# Changing an antibody Fv against the head-to-tail stopper

The target is the head-to-tail stopper: MVGPKFALLYTVTKIRPGTTVINDHGDETTTEEVTEEVAAAGWAEPSDVDKSAFTAPAHYEYALDLFADAGHIVVGDHVEVDGTRYKAIGRSNFDHGPFGWAPGLDVIKLGRSIG

The starting Fv, numbered sequentially along each chain: VH: EVQLVQSGAEVKKPGASVKVSCKASGYVSDKDFVYWVRQAPGQGLEWIGEIFVVIGPTNFNEKFKSRATLTVDTSTSTAYLELSSLRSEDTAVYYCARMYYDDYWGQGTLVTVSS VL: DIQMTQSPSSLSASVGDRVTITCKASQNINKYLAWFQQKPGKAPKGLIRSASELESGVPSRFSGSGSGTDFTLTISSLQPEDFATYYCQQGYSNTYTFGQGTKVEIK

Folding the sequences together gives this model.
């Protein structure tokens, strides 16, 4: 990969909630949460421009942009960033640079629940 | 309509520093790069460096790396180039640009270095 | 550093002429090349990104081609507003080097 370098200095935690299964006794149980560490270049609160350009899903506010290693986080995933849990509510990439440069980063829009 | 408006012309002595500003107006995302280019009188274009606005990573032409500093004030949408230890060969028009998504250039800032 | 050499350094042409400008890289830069236009006293303007993709609002008489080391900007039918200096720039390495420029003048 060539072009501007995004040092992946940070780690965030991707969280997949447990699922409901039937145990050996015929009872419904919930499996443990599955976590995965994902490398990131950083995060920042979205600008007013970016907020106005995005319609967040019902009951979520667009709260954070995460610049993550590409291909690890999809919309719907839960992600813990700096101790706060969010839901991925949008995803894009950096594929439009003037040189055709593709830095291997996803931009993940993170939502905070609002009741 | 996006406009990049740069600070006014500067006259400096050798050994001094200069700080050129580049203010973005209009509907512009901070998920973008600001590029800096200069052009000495009668000469071609020379790339200085770039900064990713929202989280701050920089990339520099090695020629300028020890003397150039790129910063951004996101609250005012203003990028800055500071060049230290000026010499007469730093006399040039300095341009800022945003060109990751669309092509926008500042009007240029003439910096004259003379004893 | 990757050096970018443009040919020719200048040319004279008439309105309606087909103009071809070349840019040669000192090493393989894939397609990571852009073309710019600059008129006297004005800021540069992007024309072509990724070797061959026209920037928004750029007339279709402009086209770019090439990959690796050899790149070409073509103006299929030169117009009065196209008399300017043209630059290529590589974005492959950490230092984004410009070519020396090609001045296109009225014959």

All structures here are computer models of target and binder, and every outcome is a prediction drawn from them, not a measurement.

Round 1. With VH p.Val28Thr and VH p.Tyr100Gly, the Fv is predicted to bind far more weakly than its parent, the starting design. VH Val28, in CDR-H1, only grazes target Val49. VH Tyr100, in CDR-H3, lies against the target loop at Phe94, His96 and Gly97 and hydrogen-bonds to the Phe94 backbone. The variant cannot be placed reliably on the target. Losing the ring is the likelier cause, though this pair cannot establish that.

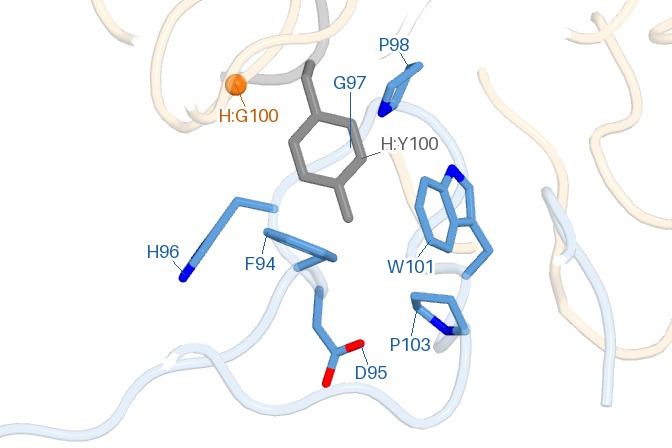
VH p.Tyr100Gly beside target Phe94, His96 and Gly97, with the old side chain gray, the new one orange and target residues blue. Each close-up shows one of several predicted models, with close polar atoms joined by dashes; some don't hold up in repeat predictions, and the text doesn't count them.

Round 2. VH p.Lys31Leu with VH p.Tyr35Leu is computed to be strongly unfavorable. In the parent's CDR-H1, VH Lys31 forms salt bridges with target Asp50 and Asp65, hydrogen-bonds to Tyr62 and rests against Phe67 and Val107, while VH Tyr35 just brushes target Pro98. No dependable complex emerges. Leucine cannot pair with acidic groups, which may explain the loss, but either change could contribute.

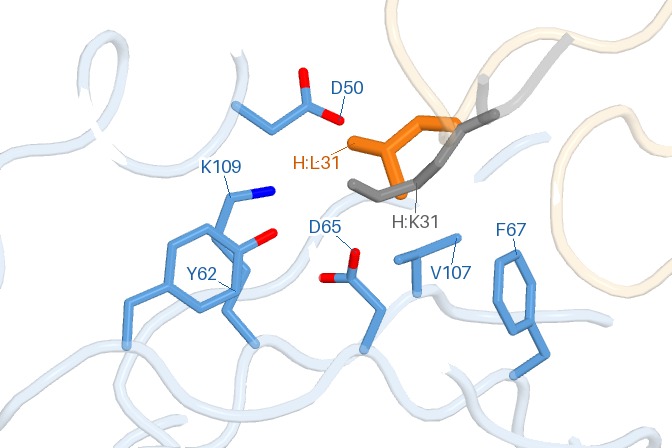
VH p.Lys31Leu among target Asp50, Tyr62, Asp65 and Phe67.

Round 3. For VH p.Lys31Tyr with VH p.Phe52Leu, predicted binding is reduced. VH Tyr31 gives up the salt bridges, instead touching target Phe67, Phe94 and Val107 and hydrogen-bonding to Lys109. In CDR-H2, VH Phe52 meets target Phe6, Phe67 and Phe94, whereas leucine no longer reaches Phe94. Lost charge pairing and thinner coverage of this aromatic patch are both plausible costs.

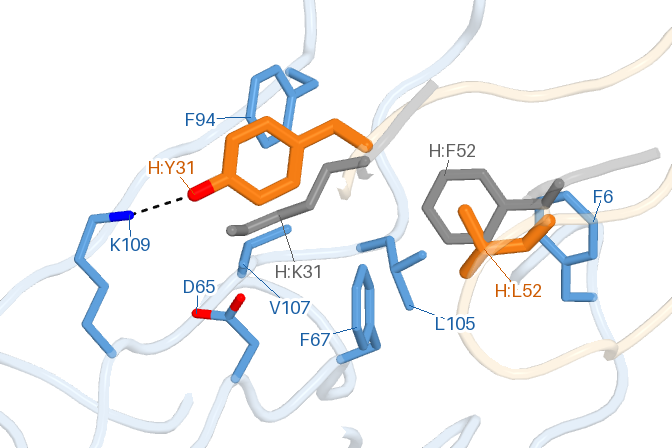
VH p.Lys31Tyr and VH p.Phe52Leu near target Phe6, Asp65, Phe67, Phe94 and Lys109.

Round 4. Together, VH p.Glu50Thr and VL p.Ser50Thr are predicted to diminish binding. VH position 50, in CDR-H2, has no stable contact before or after. VL Ser50, in CDR-L2, hydrogen-bonds to the backbone of target Pro98 and Gly100, but threonine only skims that loop. Its extra methyl group may hinder a close approach, although the VH change could also matter.

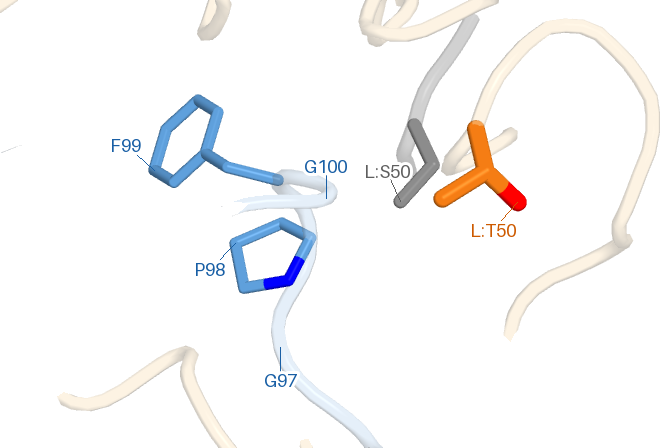
VL p.Ser50Thr beside the target loop from Gly97 to Gly100.

Round 5. VH p.Ser29Lys is predicted to bind more weakly. The CDR-H1 serine hydrogen-bonds to Asp50 in a target helix, while lysine makes no lasting contact. An opposite charge nearby does not guarantee a salt bridge, and the short hydroxyl side chain seems better placed.

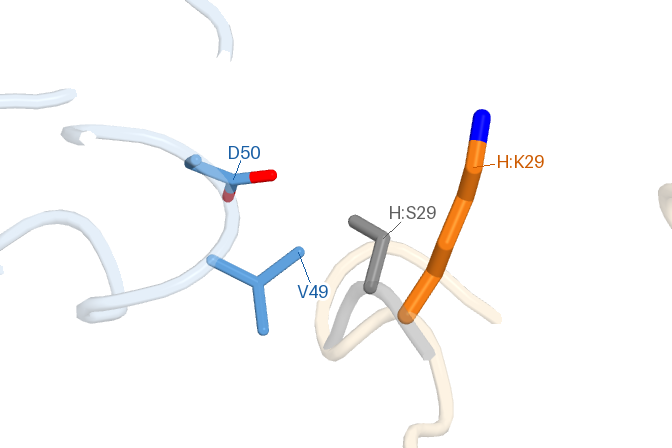
VH p.Ser29Lys near target Val49 and Asp50.

Round 6. Combining VH p.Tyr100Asn and VL p.Tyr92Trp is computed to be unfavorable. VH Asn100 loses the hydrogen bond to target Phe94 and retains only a glancing contact with His96. VL position 92, in CDR-L3, touches target Val2 with either ring. The contacts therefore point toward the smaller VH side chain, without isolating it.

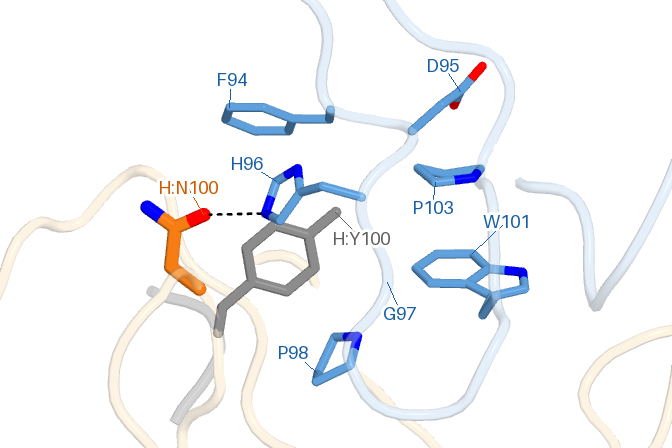
VH p.Tyr100Asn beside target Phe94, His96 and Gly97.

Round 7. On its own, VH p.Tyr100Gly is predicted to diminish binding sharply. Glycine offers no side chain to lay against target Phe94, His96 and Gly97, and the model finds no convincing placement. This change is thus sufficient for a loss like that in round 1, probably through missing ring contacts and perhaps a looser CDR-H3.

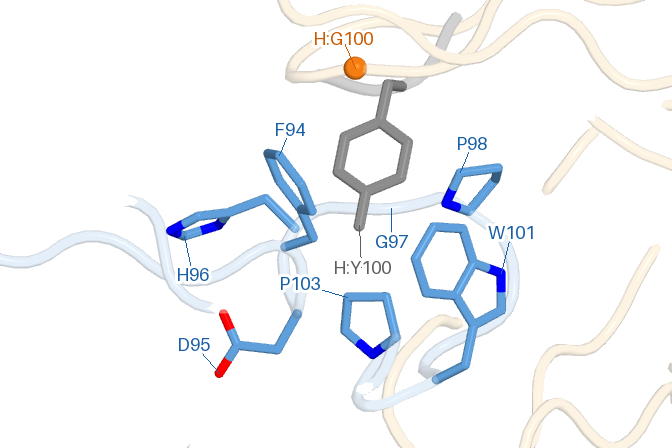
VH p.Tyr100Gly with the target loop from Phe94 to Pro98.

Round 8. Predicted binding is greatly reduced by VH p.Ile55Thr with VL p.Ser50Gly. VH Ile55, in CDR-H2, covers Ala41 and Phe67 on the target's strands, a nonpolar surface less suited to threonine. Glycine removes the VL serine's hydroxyl beside target Gly100. The resulting complex is too uncertain to inspect, so the two effects cannot be separated.

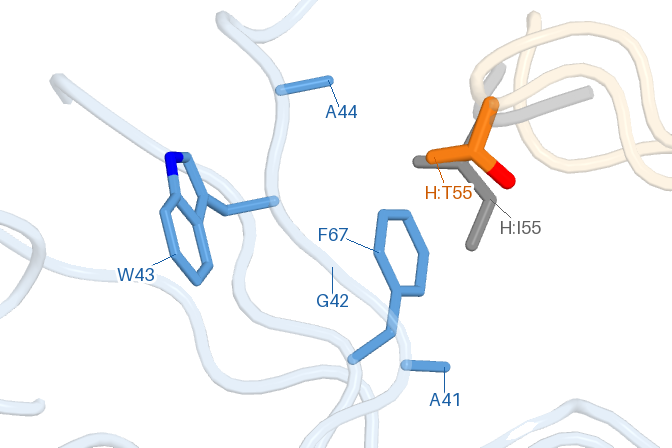
VH p.Ile55Thr near target Ala41, Gly42, Trp43 and Phe67.

Round 9. VH p.Val54Ile is predicted to bind more weakly. Isoleucine keeps this CDR-H2 position's contact with target Phe67 and adds Ala44. The contacts do not explain the loss, though the space may suit valine's smaller size.

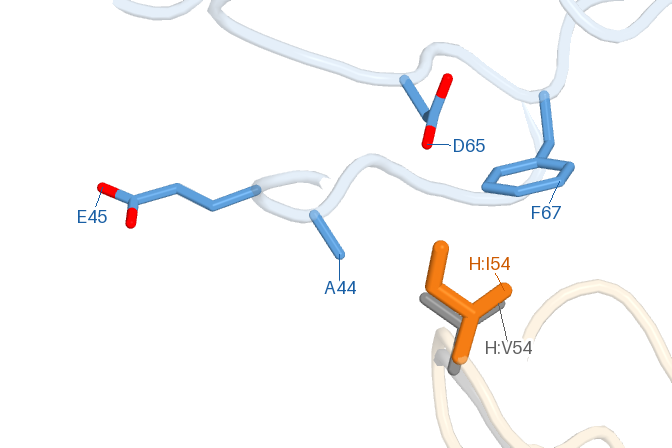
VH p.Val54Ile near target Ala44 and Phe67.

Round 10. The pair VH p.Phe52Pro and VL p.Gln90Asp is computed to be highly unfavorable. Proline removes the ring that meets target Phe6, Phe67 and Phe94, and constrains the CDR-H2 backbone. Aspartate puts a charge in CDR-L3, where VL Gln90 lightly touches target Phe99. Either could be disruptive, and no trustworthy bound arrangement is found.

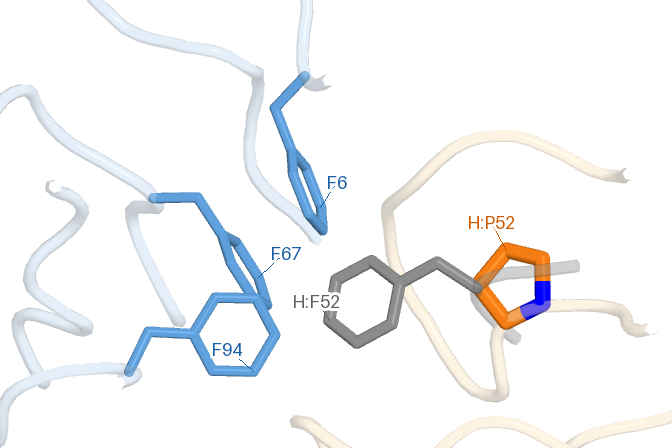
VH p.Phe52Pro facing target Phe6, Phe67 and Phe94.

Round 11. VH p.Asp30Glu is predicted to boost binding. In CDR-H1, VH Asp30 sits close to target Asp50, placing like charges together. The longer glutamate has no steady contact, so it probably lets the charge move away. Elsewhere, VH Phe33 gains contact with target Phe94, and VH Lys31 loses its close fit against Asp65 and Val107 while keeping its salt bridges. This variant becomes the parent.

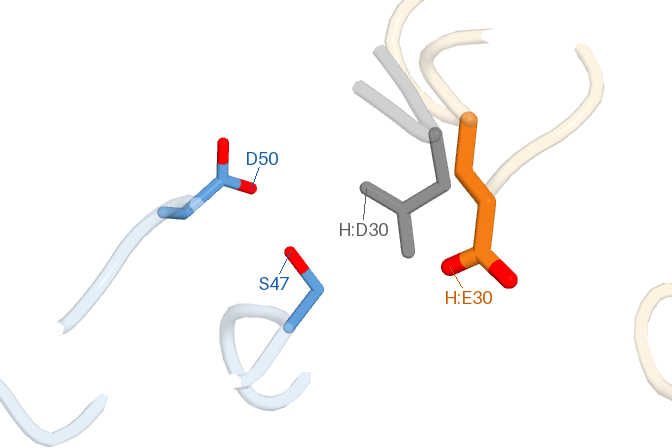
VH p.Asp30Glu near target Ser47 and Asp50.

Round 12. With VH p.Met99Phe and VH p.Tyr100Thr, the Fv is predicted to bind much more weakly than the new parent. VH position 99, in CDR-H3, touches target Pro98 either way. VH Thr100 loses the tyrosine's hydrogen bond and broad contact, merely grazing target His96. This fits a need for a large ring at VH position 100, though VH Phe99 may share responsibility.

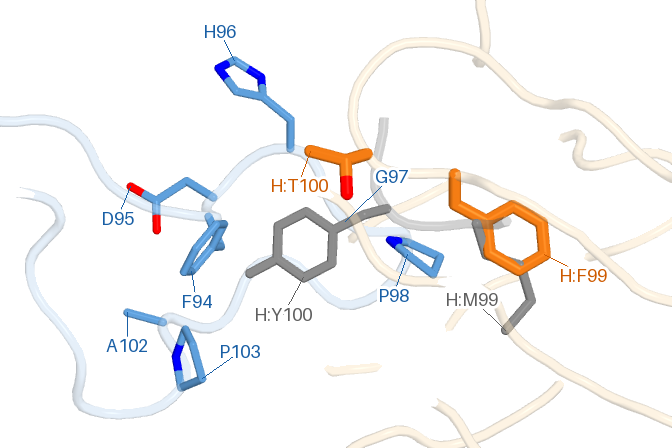
VH p.Met99Phe and VH p.Tyr100Thr beside target Phe94, His96, Gly97 and Pro98.

Round 13. When VH p.Tyr100Gly is made in the current parent, predicted binding is severely reduced. The ring that covers target Phe94, His96 and Gly97 is gone, and again no reliable complex results. VH Glu30 evidently cannot compensate.

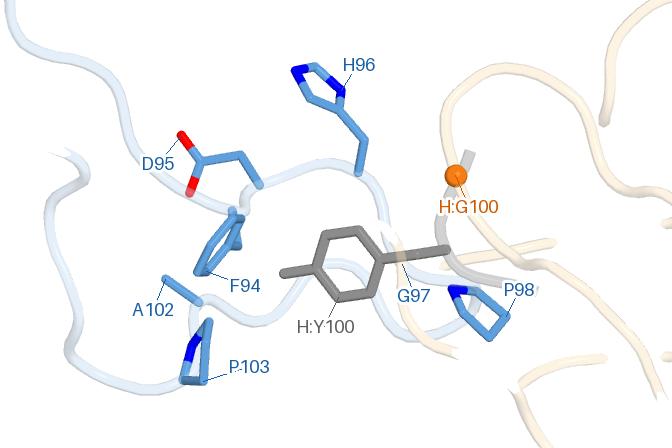
VH p.Tyr100Gly near target Phe94, His96, Gly97 and Pro98.

Round 14. VH p.Lys31Tyr alone is computed to be strongly unfavorable. The parent's lysine pairs with target Asp50 and Asp65, despite lying near the positive Lys109. With tyrosine, the Fv has no well-defined position on the target, suggesting that the charge pairing matters. The milder loss in round 3 involves a different parent and a second change, and the contacts do not explain the gap.

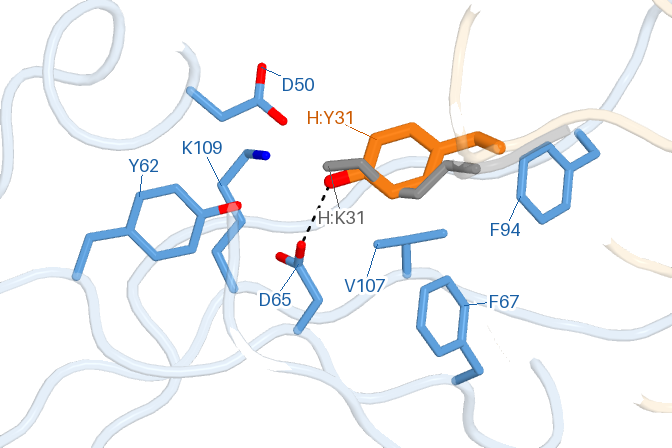
VH p.Lys31Tyr among target Asp50, Asp65, Phe67 and Lys109.

Round 15. VL p.Ser93Gln is predicted to diminish binding substantially. In CDR-L3, the backbone of VL Ser93 hydrogen-bonds to target Lys5, whereas glutamine holds no stable contact. Contacts also shift across VH, with Phe33 losing target Phe94 and Lys31 gaining it. The larger side chain may alter how the Fv sits, but the size of the loss is not fully explained.

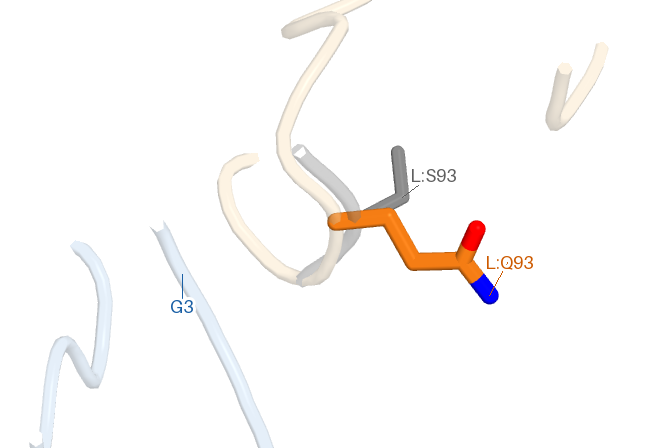
VL p.Ser93Gln near target Gly3, with the old binder laid onto the new pose.

Round 16. VH p.Val54Lys is predicted to bind far more weakly. Lysine keeps target Phe67, reaches Ala44 and hydrogen-bonds to the Glu45 backbone. As in round 9, added contacts accompany a poorer prediction. Extra length may fit badly here, and partly burying a charge without a salt bridge could add to the cost.

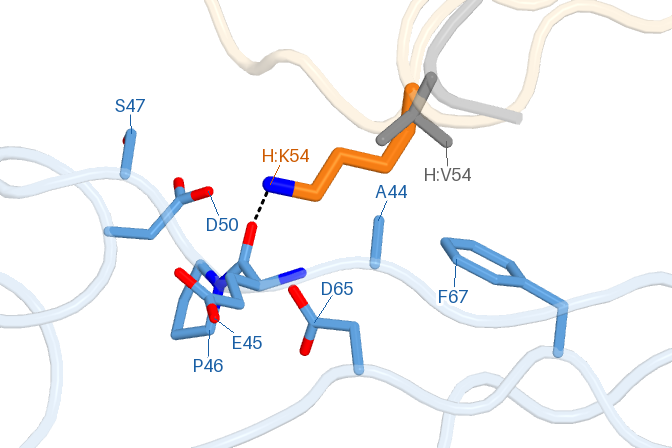
VH p.Val54Lys near target Ala44, Glu45 and Phe67.

Round 17. VH p.Thr58Ser with VL p.Arg49Ile leaves predicted binding much reduced. The CDR-H2 change loses only a faint contact with target Phe6. VL Arg49, a framework residue, hydrogen-bonds to the target His96 backbone and lies along Gly97 and Pro98, of which isoleucine keeps only Pro98. Neighboring VL Ser50 also loses its backbone bond to target Pro98. A weakened hold on this loop is the likely, though unisolated, cause.

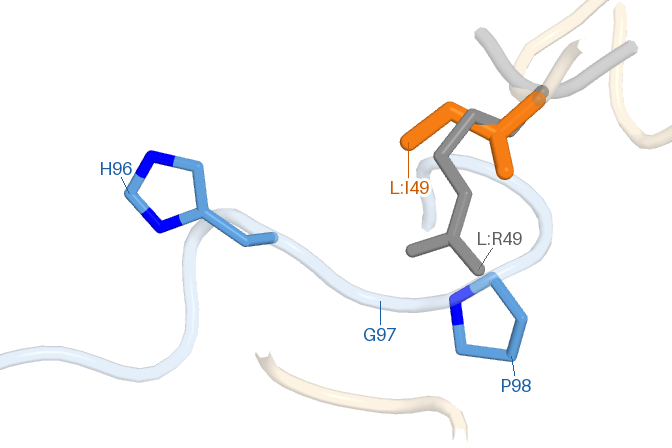
VL p.Arg49Ile beside target His96, Gly97 and Pro98.

Round 18. With VH p.Ile55Leu and VH p.Tyr100Trp, the Fv is predicted to bind more tightly. Leucine covers the same target residues as isoleucine does in the parent: Ala41, Gly42, Trp43 and Phe67. Tryptophan keeps target Phe94, His96 and Gly97, extends to Pro4 and Trp101, and trades the hydrogen bond to Phe94 for a backbone-to-backbone bond with Gly97. VH Glu30 now touches target Ser47, while VL Arg49 loses its bond to His96. The broader ring plausibly drives the gain, but neither change is tested alone. Both are kept.

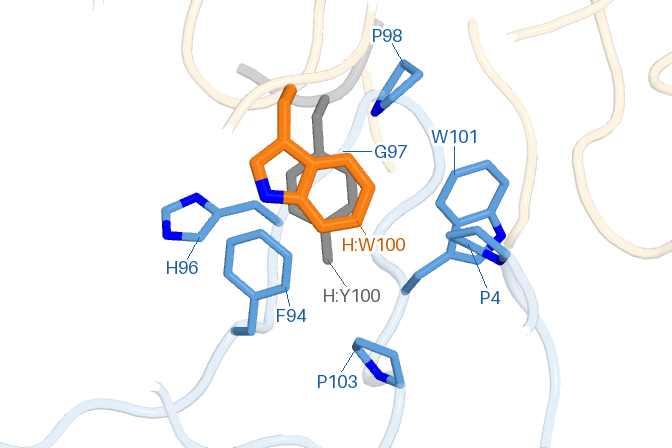
VH p.Tyr100Trp among target Pro4, Phe94, His96, Gly97 and Trp101.

The best design overall carries VH p.Asp30Glu, VH p.Ile55Leu and VH p.Tyr100Trp. It is predicted to bind far more tightly than the starting Fv, with moderate confidence in the modeled interface.

Its sequence is: VH: EVQLVQSGAEVKKPGASVKVSCKASGYVSEKDFVYWVRQAPGQGLEWIGEIFVVLGPTNFNEKFKSRATLTVDTSTSTAYLELSSLRSEDTAVYYCARMWYDDYWGQGTLVTVSS VL: DIQMTQSPSSLSASVGDRVTITCKASQNINKYLAWFQQKPGKAPKGLIRSASELESGVPSRFSGSGSGTDFTLTISSLQPEDFATYYCQQGYSNTYTFGQGTKVEIK

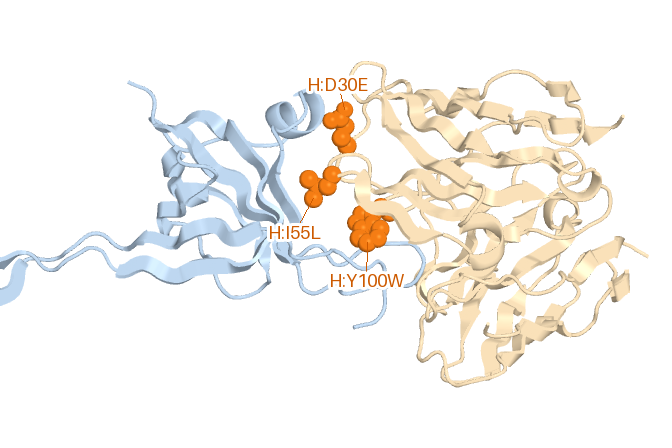
The whole final complex, with the target pale blue, the binder pale orange and side chains that differ from the start as orange spheres.

Against the target loop from Phe94 to Trp101, the predictions favor a large aromatic side chain at VH position 100, with tryptophan in the best design. Every smaller replacement there accompanies a loss. They also favor keeping VL Arg49 and VL Ser50, which hydrogen-bond to the loop's backbone, although both are changed only in pairs. VL Tyr32 and VL Tyr96, never varied, lie against target Phe99 and Trp101.

On the nonpolar surface around target Phe67, the predictions favor aromatic VH Phe52, compact VH Val54 and an aliphatic residue at VH position 55, leucine in the best design. At target Asp50 and Asp65, they favor the positive VH Lys31, the short hydrogen-bonding VH Ser29, and glutamate over aspartate at VH position 30. The things to avoid are removing that lysine's charge, holding an acid close to target Asp50, and enlarging VH Val54 or VL Ser93, since a longer side chain can lower predicted binding even when it adds contacts.